# Shaping a minibinder against a bacterial histidine kinase

The target was a bacterial histidine kinase.

Target sequence: MNKLKEFQSAKDVMSKKVILIDGMASAKEAVEIMRKEKVGALIVKKRHQQDACGIVNVHDFIKGVTLQDKTSEEVNVFEIMTKPVISVPANMDAKYVASLLTNVGIRMAPVEENGEYIGMISLSDLIIENLLF

Starting binder sequence: DNDNKDKVAVPLQPKPGQMLYVVARRKGSIDDVEFIVVKPPSVSEKDVEEGKKEVLKKYRKFFKNR

This is the structural model for those sequences.
């Protein structure tokens, strides 16, 4: 009997779908992609090898477009994204992922393994997949 | 409505297999830094302080260019 069978890593809990977008895409294009792919966030591509990825979510569109009285066509993703994206390692204990997300004030992060984003993990994934309730 | 853009996160494992996460958050001026540390109890305060020093290097590079 494995005493660690209740232990769950970020990889065990994550959603496997990771959708990337160019930072020069419009906010309108980004929202259309999020709706089509049924995802809560998009990873914003590096511009070059030494660059960092960003992340954009629904809250960014509200703060950067709606509340600024702008149209979604006139705002680019790079203007409203969070960069650098905060990622979590695949083997991180899900309890500590929950602590990290909560203390930083974010709801979702990419899961990283071997230099690649292999999934997305959210606070809701941590509750549902962790089965603590 | 602009506070979340000042975060800099560094996932650190100062020793192989050690889980230590340090985030540096700007609270106002570039010199006003809050640290958020996520670790198990086994991680020593010395390792935490080393982690903070590492994240500060990345934090300063990030804000020096902005």
């Amino acid at each position: 009997m494995n005493k660690l069978k209740e232990f769950q890593s970020a990889k065990d809990v994550m959603s496997k779908k990771v959708i990337l977008i160019d930072g020069m895409a419009s906010a309108k294009e980004a929202v259309e992609i999020m709706r089509k792919e049924k995802v809560g966030a998009l990873i914003v591509k590096k511009r070059h090898q030494q660059d960092a990825c960003g992340i954009v979510n629904v809250h960014d569109f509200i703060k950067g477009v709606t509340l600024q009285d702008k149209t979604s066509e006139e705002v680019n993703v790079f203007e409203i994204m969070t960069k650098p994206v905060i990622s979590v390692p695949a083997n991180m204990d899900a309890k500590y992922v929950a602590s990290l997300l909560t203390n930083v004030g974010i709801r979702m992060a990419p899961v990283e393994e071997n230099g690649e984003y292999i999934g997305m993990i959210s606070l809701s994934d941590l509750i549902i997949e962790n089965l603590l309730f | 409505d602009n506070d979340n853009k000042d975060k800099v996160a560094v996932p650190l494992q100062p020793k192989p297999g050690q889980m230590l996460y340090v985030v540096a958050r700007r609270k106002g001026s570039i010199d006003d830094v809050e640290f958020i540390v996520v670790k198990p109890p086994s991680v020593s305060e010395k390792d935490v302080e080393e982690g903070k020093k590492e994240v500060l290097k990345k934090y300063r590079k990030f804000f020096k260019n902005r």

Every structure and every effect on binding described here was computed rather than measured.

## The binder's strands around target Val104

The first step changed the binder's third strand. In the I36L variant, the predicted interaction with the target was weakened. Binder Ile36 had rested against target Asn103 and Val104, whereas the leucine variant could not be placed reliably. Leucine is the same size but branches farther from the backbone, so shape probably mattered. The starting design remained the parent, the best design so far on which each change was made.

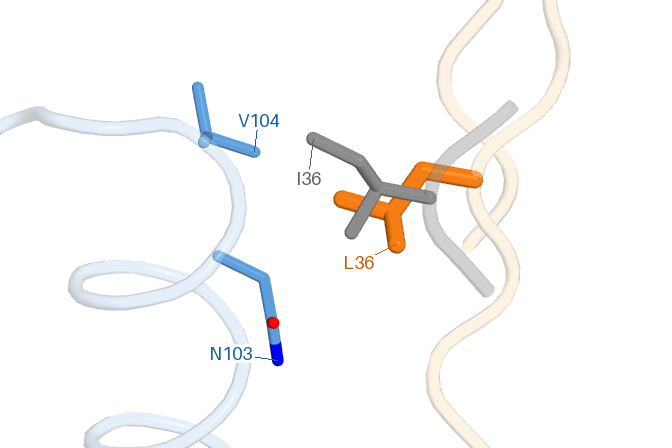
I36L beside target Asn103 and Val104, with the old side chain in gray, the new one in orange and target residues in blue. Each close-up shows one of several predicted models, with close polar atoms joined by dashes; some don't hold up in repeat predictions, and the text doesn't count them.

The binder with R25H, in the second strand, roughly matched the parent in predicted binding. Binder Arg25 had hydrogen-bonded to the backbone of target Val104, while the shorter histidine made no lasting contact. That bond therefore seemed dispensable, although the change was not kept.

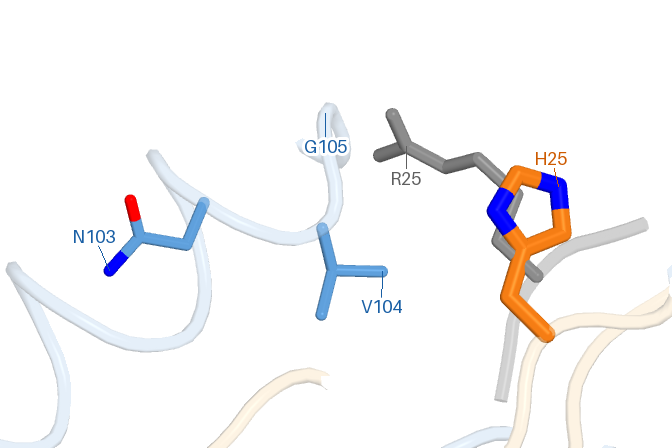
R25H near target Asn103, Val104 and Gly105.

When I36N was introduced, the computed verdict was impairment, and the parent stayed. No dependable bound arrangement emerged. Asparagine is polar and was probably a poor substitute against the methyl groups of target Val104. Together with I36L, this suggested that the site suited both the hydrophobicity and the shape of isoleucine.

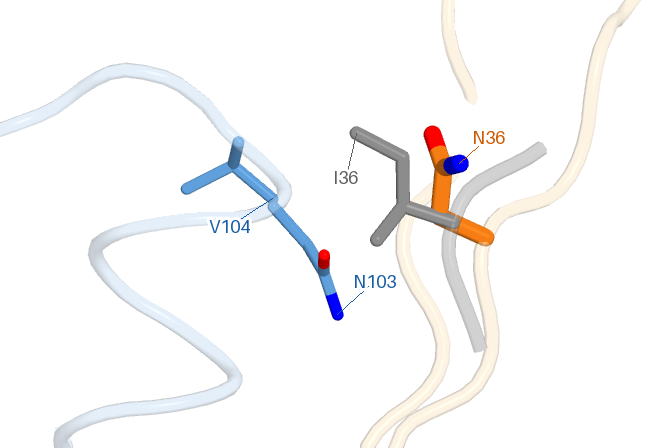
I36N with target Asn103 and Val104.

Introducing K7R and A9K together in the first strand lowered predicted binding, and the pair was dropped. Binder Lys7 had leaned on target Val104 and binder Ala9 on target Ile86, but the variant's position was uncertain. A long, charged lysine may have been hard to accommodate beside the nonpolar Ile86, though this step could not separate the two changes.

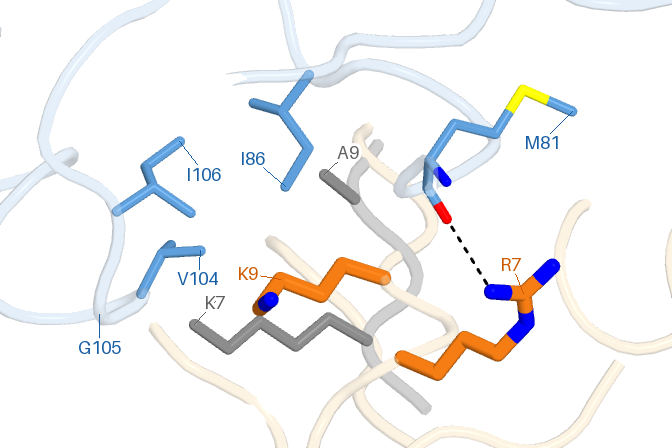
K7R and A9K among target Met81, Ile86, Val104, Gly105 and Ile106.

In the variant carrying R25M and K39I, the modelled interaction was weakened, so neither was retained. Methionine could not reproduce arginine's hydrogen bond to the backbone of target Val104, and binder Lys39, in a loop, had only grazed target Tyr96. With no trustworthy model of the complex, and histidine already tolerated at position 25, the cause remained unclear.

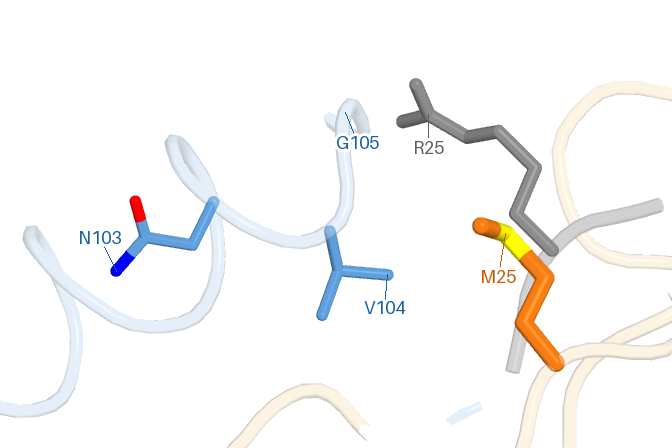
R25M near target Asn103, Val104 and Gly105.

## The face spanning target Ile86 to Val104

The binder with D1E and Y21T was predicted to underperform the parent and was set aside. Binder Asp1, in the N-terminal loop, had merely brushed target Lys63. Binder Tyr21, in the second strand, had lain against target Pro89, Met92 and Leu100 and hydrogen-bonded to the backbone of target Ser87. The variant found no convincing placement. Threonine is too short to cover that patch, making loss of the ring the likelier cause, though it was not tested alone.

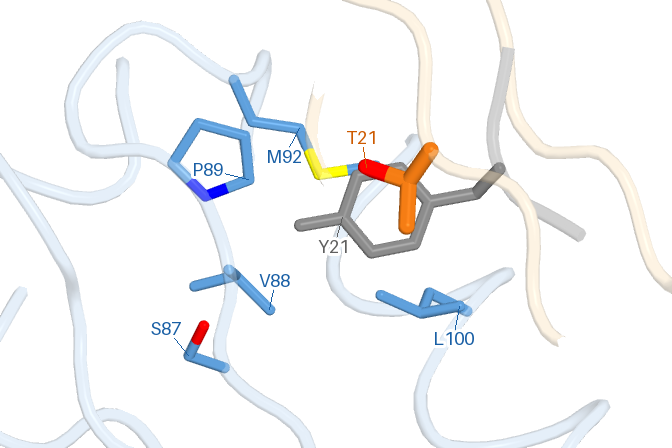
Y21T with target Ser87, Val88, Pro89, Met92 and Leu100.

With K7W, the computed verdict was essentially no change, and the parent kept its lysine. The large indole ring reached target Ile86 as well as Val104, and binder Pro11 also met Ile86. However, binder Met19 parted from target Met92, and binder Tyr21 lost its bond to target Ser87 and its contact with Leu100. The gains and losses apparently cancelled.

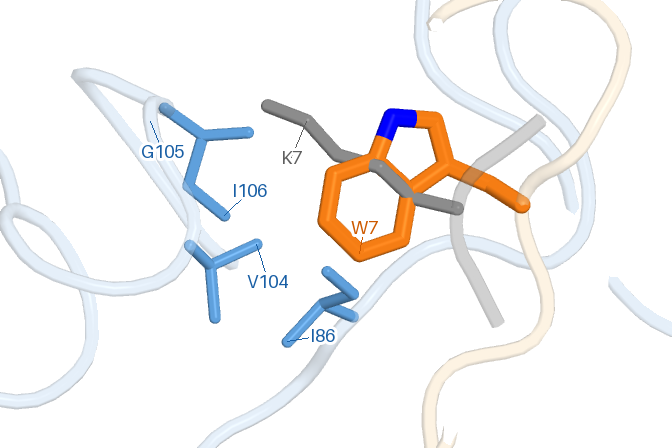
K7W beside target Ile86, Val104, Gly105 and Ile106.

Introducing R25P reduced predicted binding, and the change was discarded. The arginine that had bonded to the backbone of target Val104 was gone, and the binding mode was unresolved. Proline lacks an amide hydrogen and restricts the backbone, so it may have distorted the second strand in a way histidine had not.

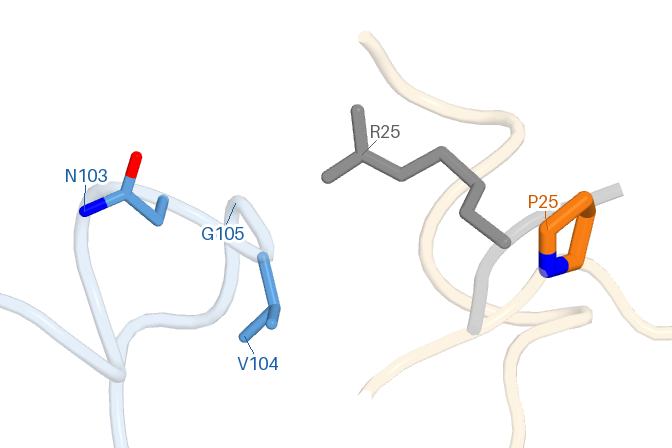
R25P near target Asn103, Val104 and Gly105.

In the variant with R25L and V38W, the predicted interaction was weakened, leaving the parent in place. Leucine removed the hydrogen-bonding group at binder position 25. Binder Val38, in the third strand, had nestled against Tyr96, Ser99 and Leu100 on a target helix, where tryptophan may have been too bulky. No reliable complex was obtained, and either change could have contributed.

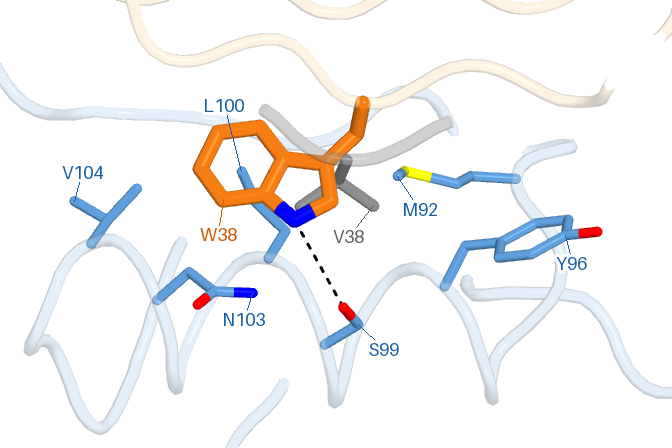
V38W among target Met92, Tyr96, Ser99, Leu100, Asn103 and Val104.

The binder with V23I fell short of the parent in computed binding and was not kept. Binder Val23, in the second strand, had touched target Val104, but the isoleucine variant had no well-defined position on the target. Isoleucine adds only one carbon, which suggested that this contact was sensitive to exact shape.

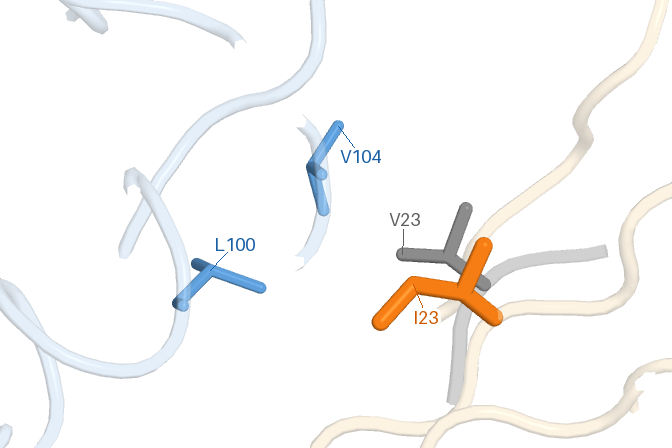
V23I beside target Leu100 and Val104.

When Y21F was introduced, the predicted verdict was a large improvement, and this variant became the parent. Removing the hydroxyl ended the hydrogen bond to the backbone of target Ser87. The ring still met target Pro89, Met92 and Leu100 and now also reached Ile86 and Val88, while binder Phe63 gained contact with target Pro84. With the neighboring residues as they then stood, broader nonpolar contact apparently outweighed the lost bond.

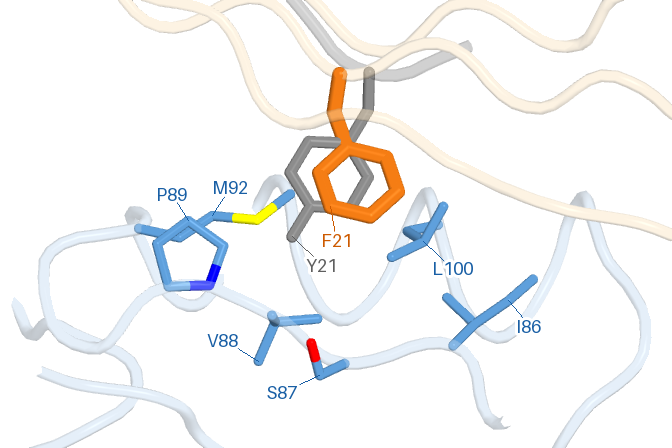
Y21F with target Ile86, Ser87, Val88, Pro89, Met92 and Leu100.

## The binder's N-terminal segment and the adjoining sheet

Introducing K7R alone raised predicted binding, giving a new parent with Arg7 and Phe21. In the previous parent, binder Lys7 had touched target Ile86 and Val104; arginine kept only Ile86. Binder Asp3 gained a salt bridge with target Lys63, and binder Asn4 a hydrogen bond to the backbone of target Val104, although binder Phe63 left target Pro84. The benefit may thus have come indirectly, through a better seated N-terminal loop. It also cast suspicion on A9K in the earlier pairing, though the parent had differed.

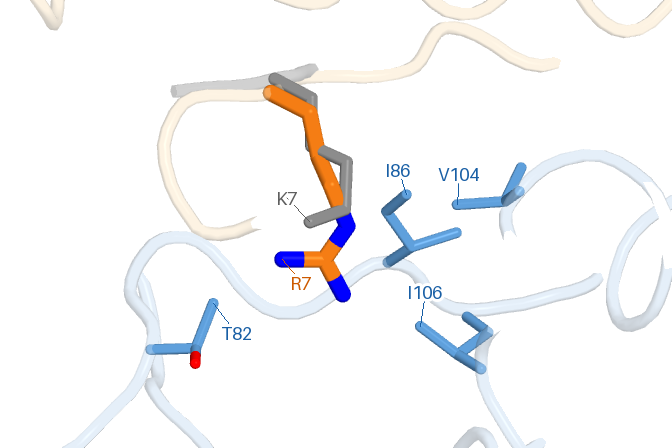
K7R near target Thr82, Ile86, Val104 and Ile106.

In the variant combining D3P and F21Y, the modelled interaction was greatly weakened, and the pair was rejected. Proline gave up the salt bridge to target Lys63 and only skimmed target Glu79. Tyrosine regained the bond to target Ser87 but lost Val88. Binder Asn4 shifted from target Val104 to Ile80 and Met81, and binder Lys5 lost its salt bridge to target Asp60 and its bond to the backbone of Ile80. Both the rearranged loop and the reversal of Y21F could have been costly.

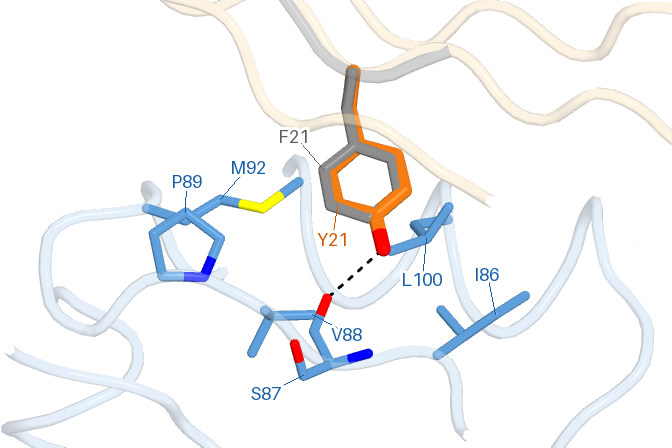
F21Y with target Ile86, Ser87, Val88, Pro89, Met92 and Leu100.

The binder with V23N was predicted to underperform the parent by a wide margin and was dropped. In this parent, binder Val23 sat against target Ile86 and Val104; the asparagine variant could not be positioned with any certainty. Burying an amide among such side chains would cost it hydrogen bonds to water with little in return, a plausible reason for the loss.

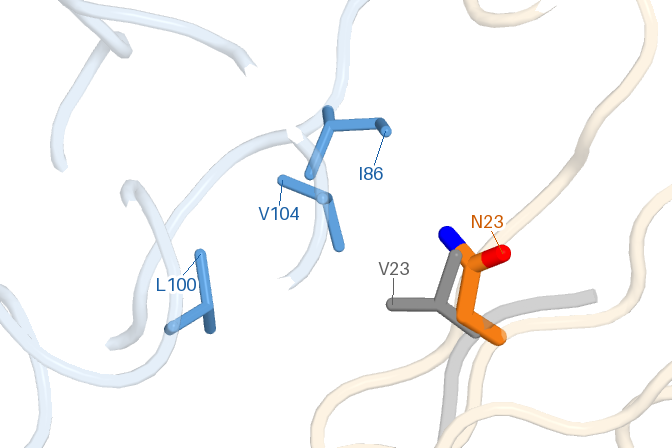
V23N beside target Ile86, Leu100 and Val104.

When V23Y and P40S were introduced together, the computed verdict was severe impairment, and the parent stood. Binder Tyr23 still met target Ile86 and Val104, and binder Ser40, in a loop, touched target Tyr96 as proline had. The losses lay elsewhere: binder Asn4, Lys5 and Phe21 let go of target Val104, Asp60 and Val88, respectively. The larger ring may have displaced the binder, or serine may have loosened its loop.

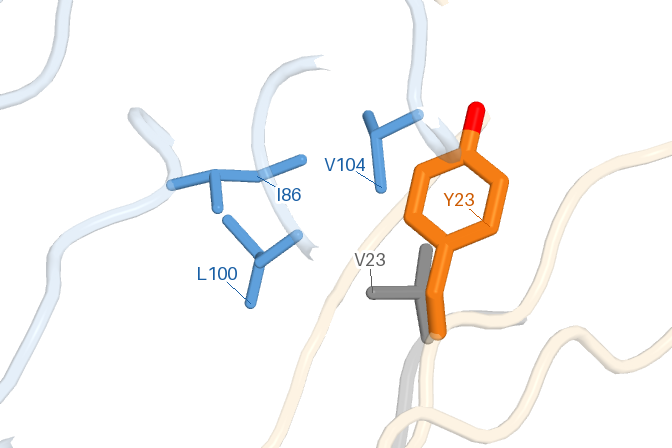
V23Y beside target Ile86, Leu100 and Val104.

Introducing A9G with F21Y raised predicted binding, and both were carried into a new parent. Binder Ala9 had rested on target Ile86, which glycine hardly reached. Tyrosine gave up target Ile86 and Val88, kept Pro89, Met92 and Leu100, and lay against Ser87 while bonding to its backbone. Binder Arg7 gained target Val104 and binder Phe63 regained target Pro84, although binder Asn4 lost its bond to Val104. Removing the alanine methyl may have let the sheet settle in a way that suited tyrosine, but A9G was never tested alone, so the gain belonged to the pair.

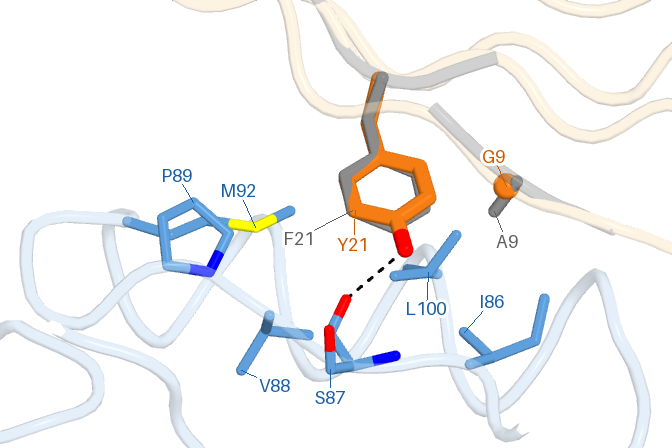
F21Y and A9G with target Ile86, Ser87, Val88, Pro89, Met92 and Leu100.

In the P11H variant, the predicted interaction was about preserved, and the change was not adopted. Histidine touched target Pro89 from the first strand as proline had, while binder Tyr21 lost contact with that same residue. The larger, more polar side chain seemed to offer no net advantage.

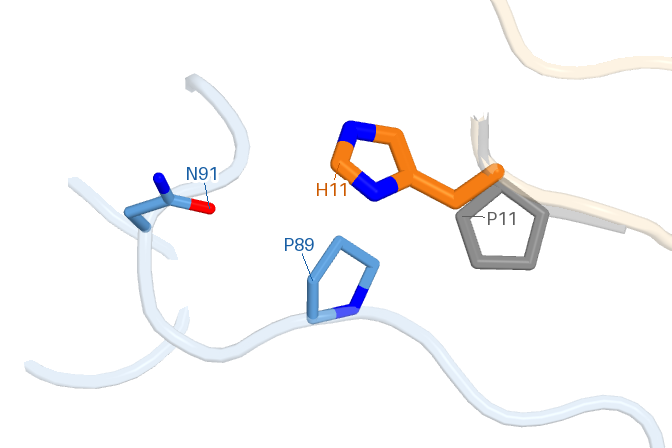
P11H near target Pro89 and Asn91.

## The interface as a whole

The best design came from the step that paired A9G with F21Y. Because position 21 had returned to tyrosine, it differed from the start only by K7R and A9G. It was predicted to bind far better than the starting design, and its interface was modelled with confidence.

Final binder sequence: DNDNKDRVGVPLQPKPGQMLYVVARRKGSIDDVEFIVVKPPSVSEKDVEEGKKEVLKKYRKFFKNR

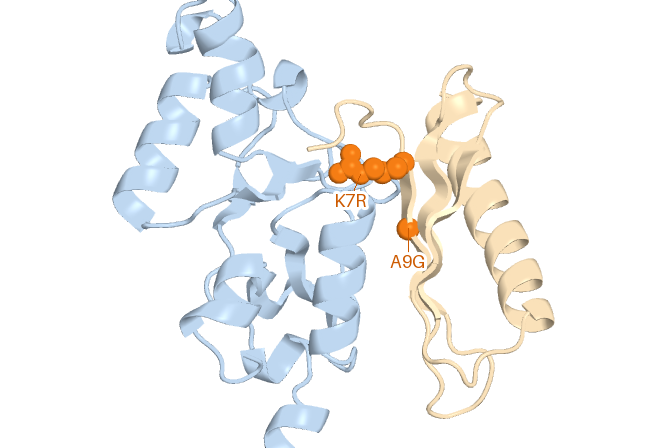
The whole final complex, with the target in pale blue, the binder in pale orange and the side chains that differ from the start as orange spheres.

The predictions favored a closely fitted, largely nonpolar sheet over target Ile86, Pro89, Met92, Tyr96, Leu100 and Val104. Compact, beta-branched side chains served at binder Val23 and Ile36, and probably at Val38. Binder position 21 appeared to need an aromatic ring: phenylalanine did better alongside Lys7 and Ala9, while tyrosine belonged to the best combination, with Arg7 and Gly9.

Around this center, the favored model placed binder Met19 and Pro40 against target Tyr96, and binder Phe62 and Phe63 against target Pro84. It also matched charges in the N-terminal loop, pairing binder Asp3 with target Lys63 and binder Lys5 with target Asp60.

The predictions disfavored asparagine or even modest changes of shape at binder positions 23 and 36, and proline at 25. Less certainly, because these came in paired changes, they argued against lysine at 9, proline at 3, a small side chain at 21 and large aromatic rings at 23 or 38.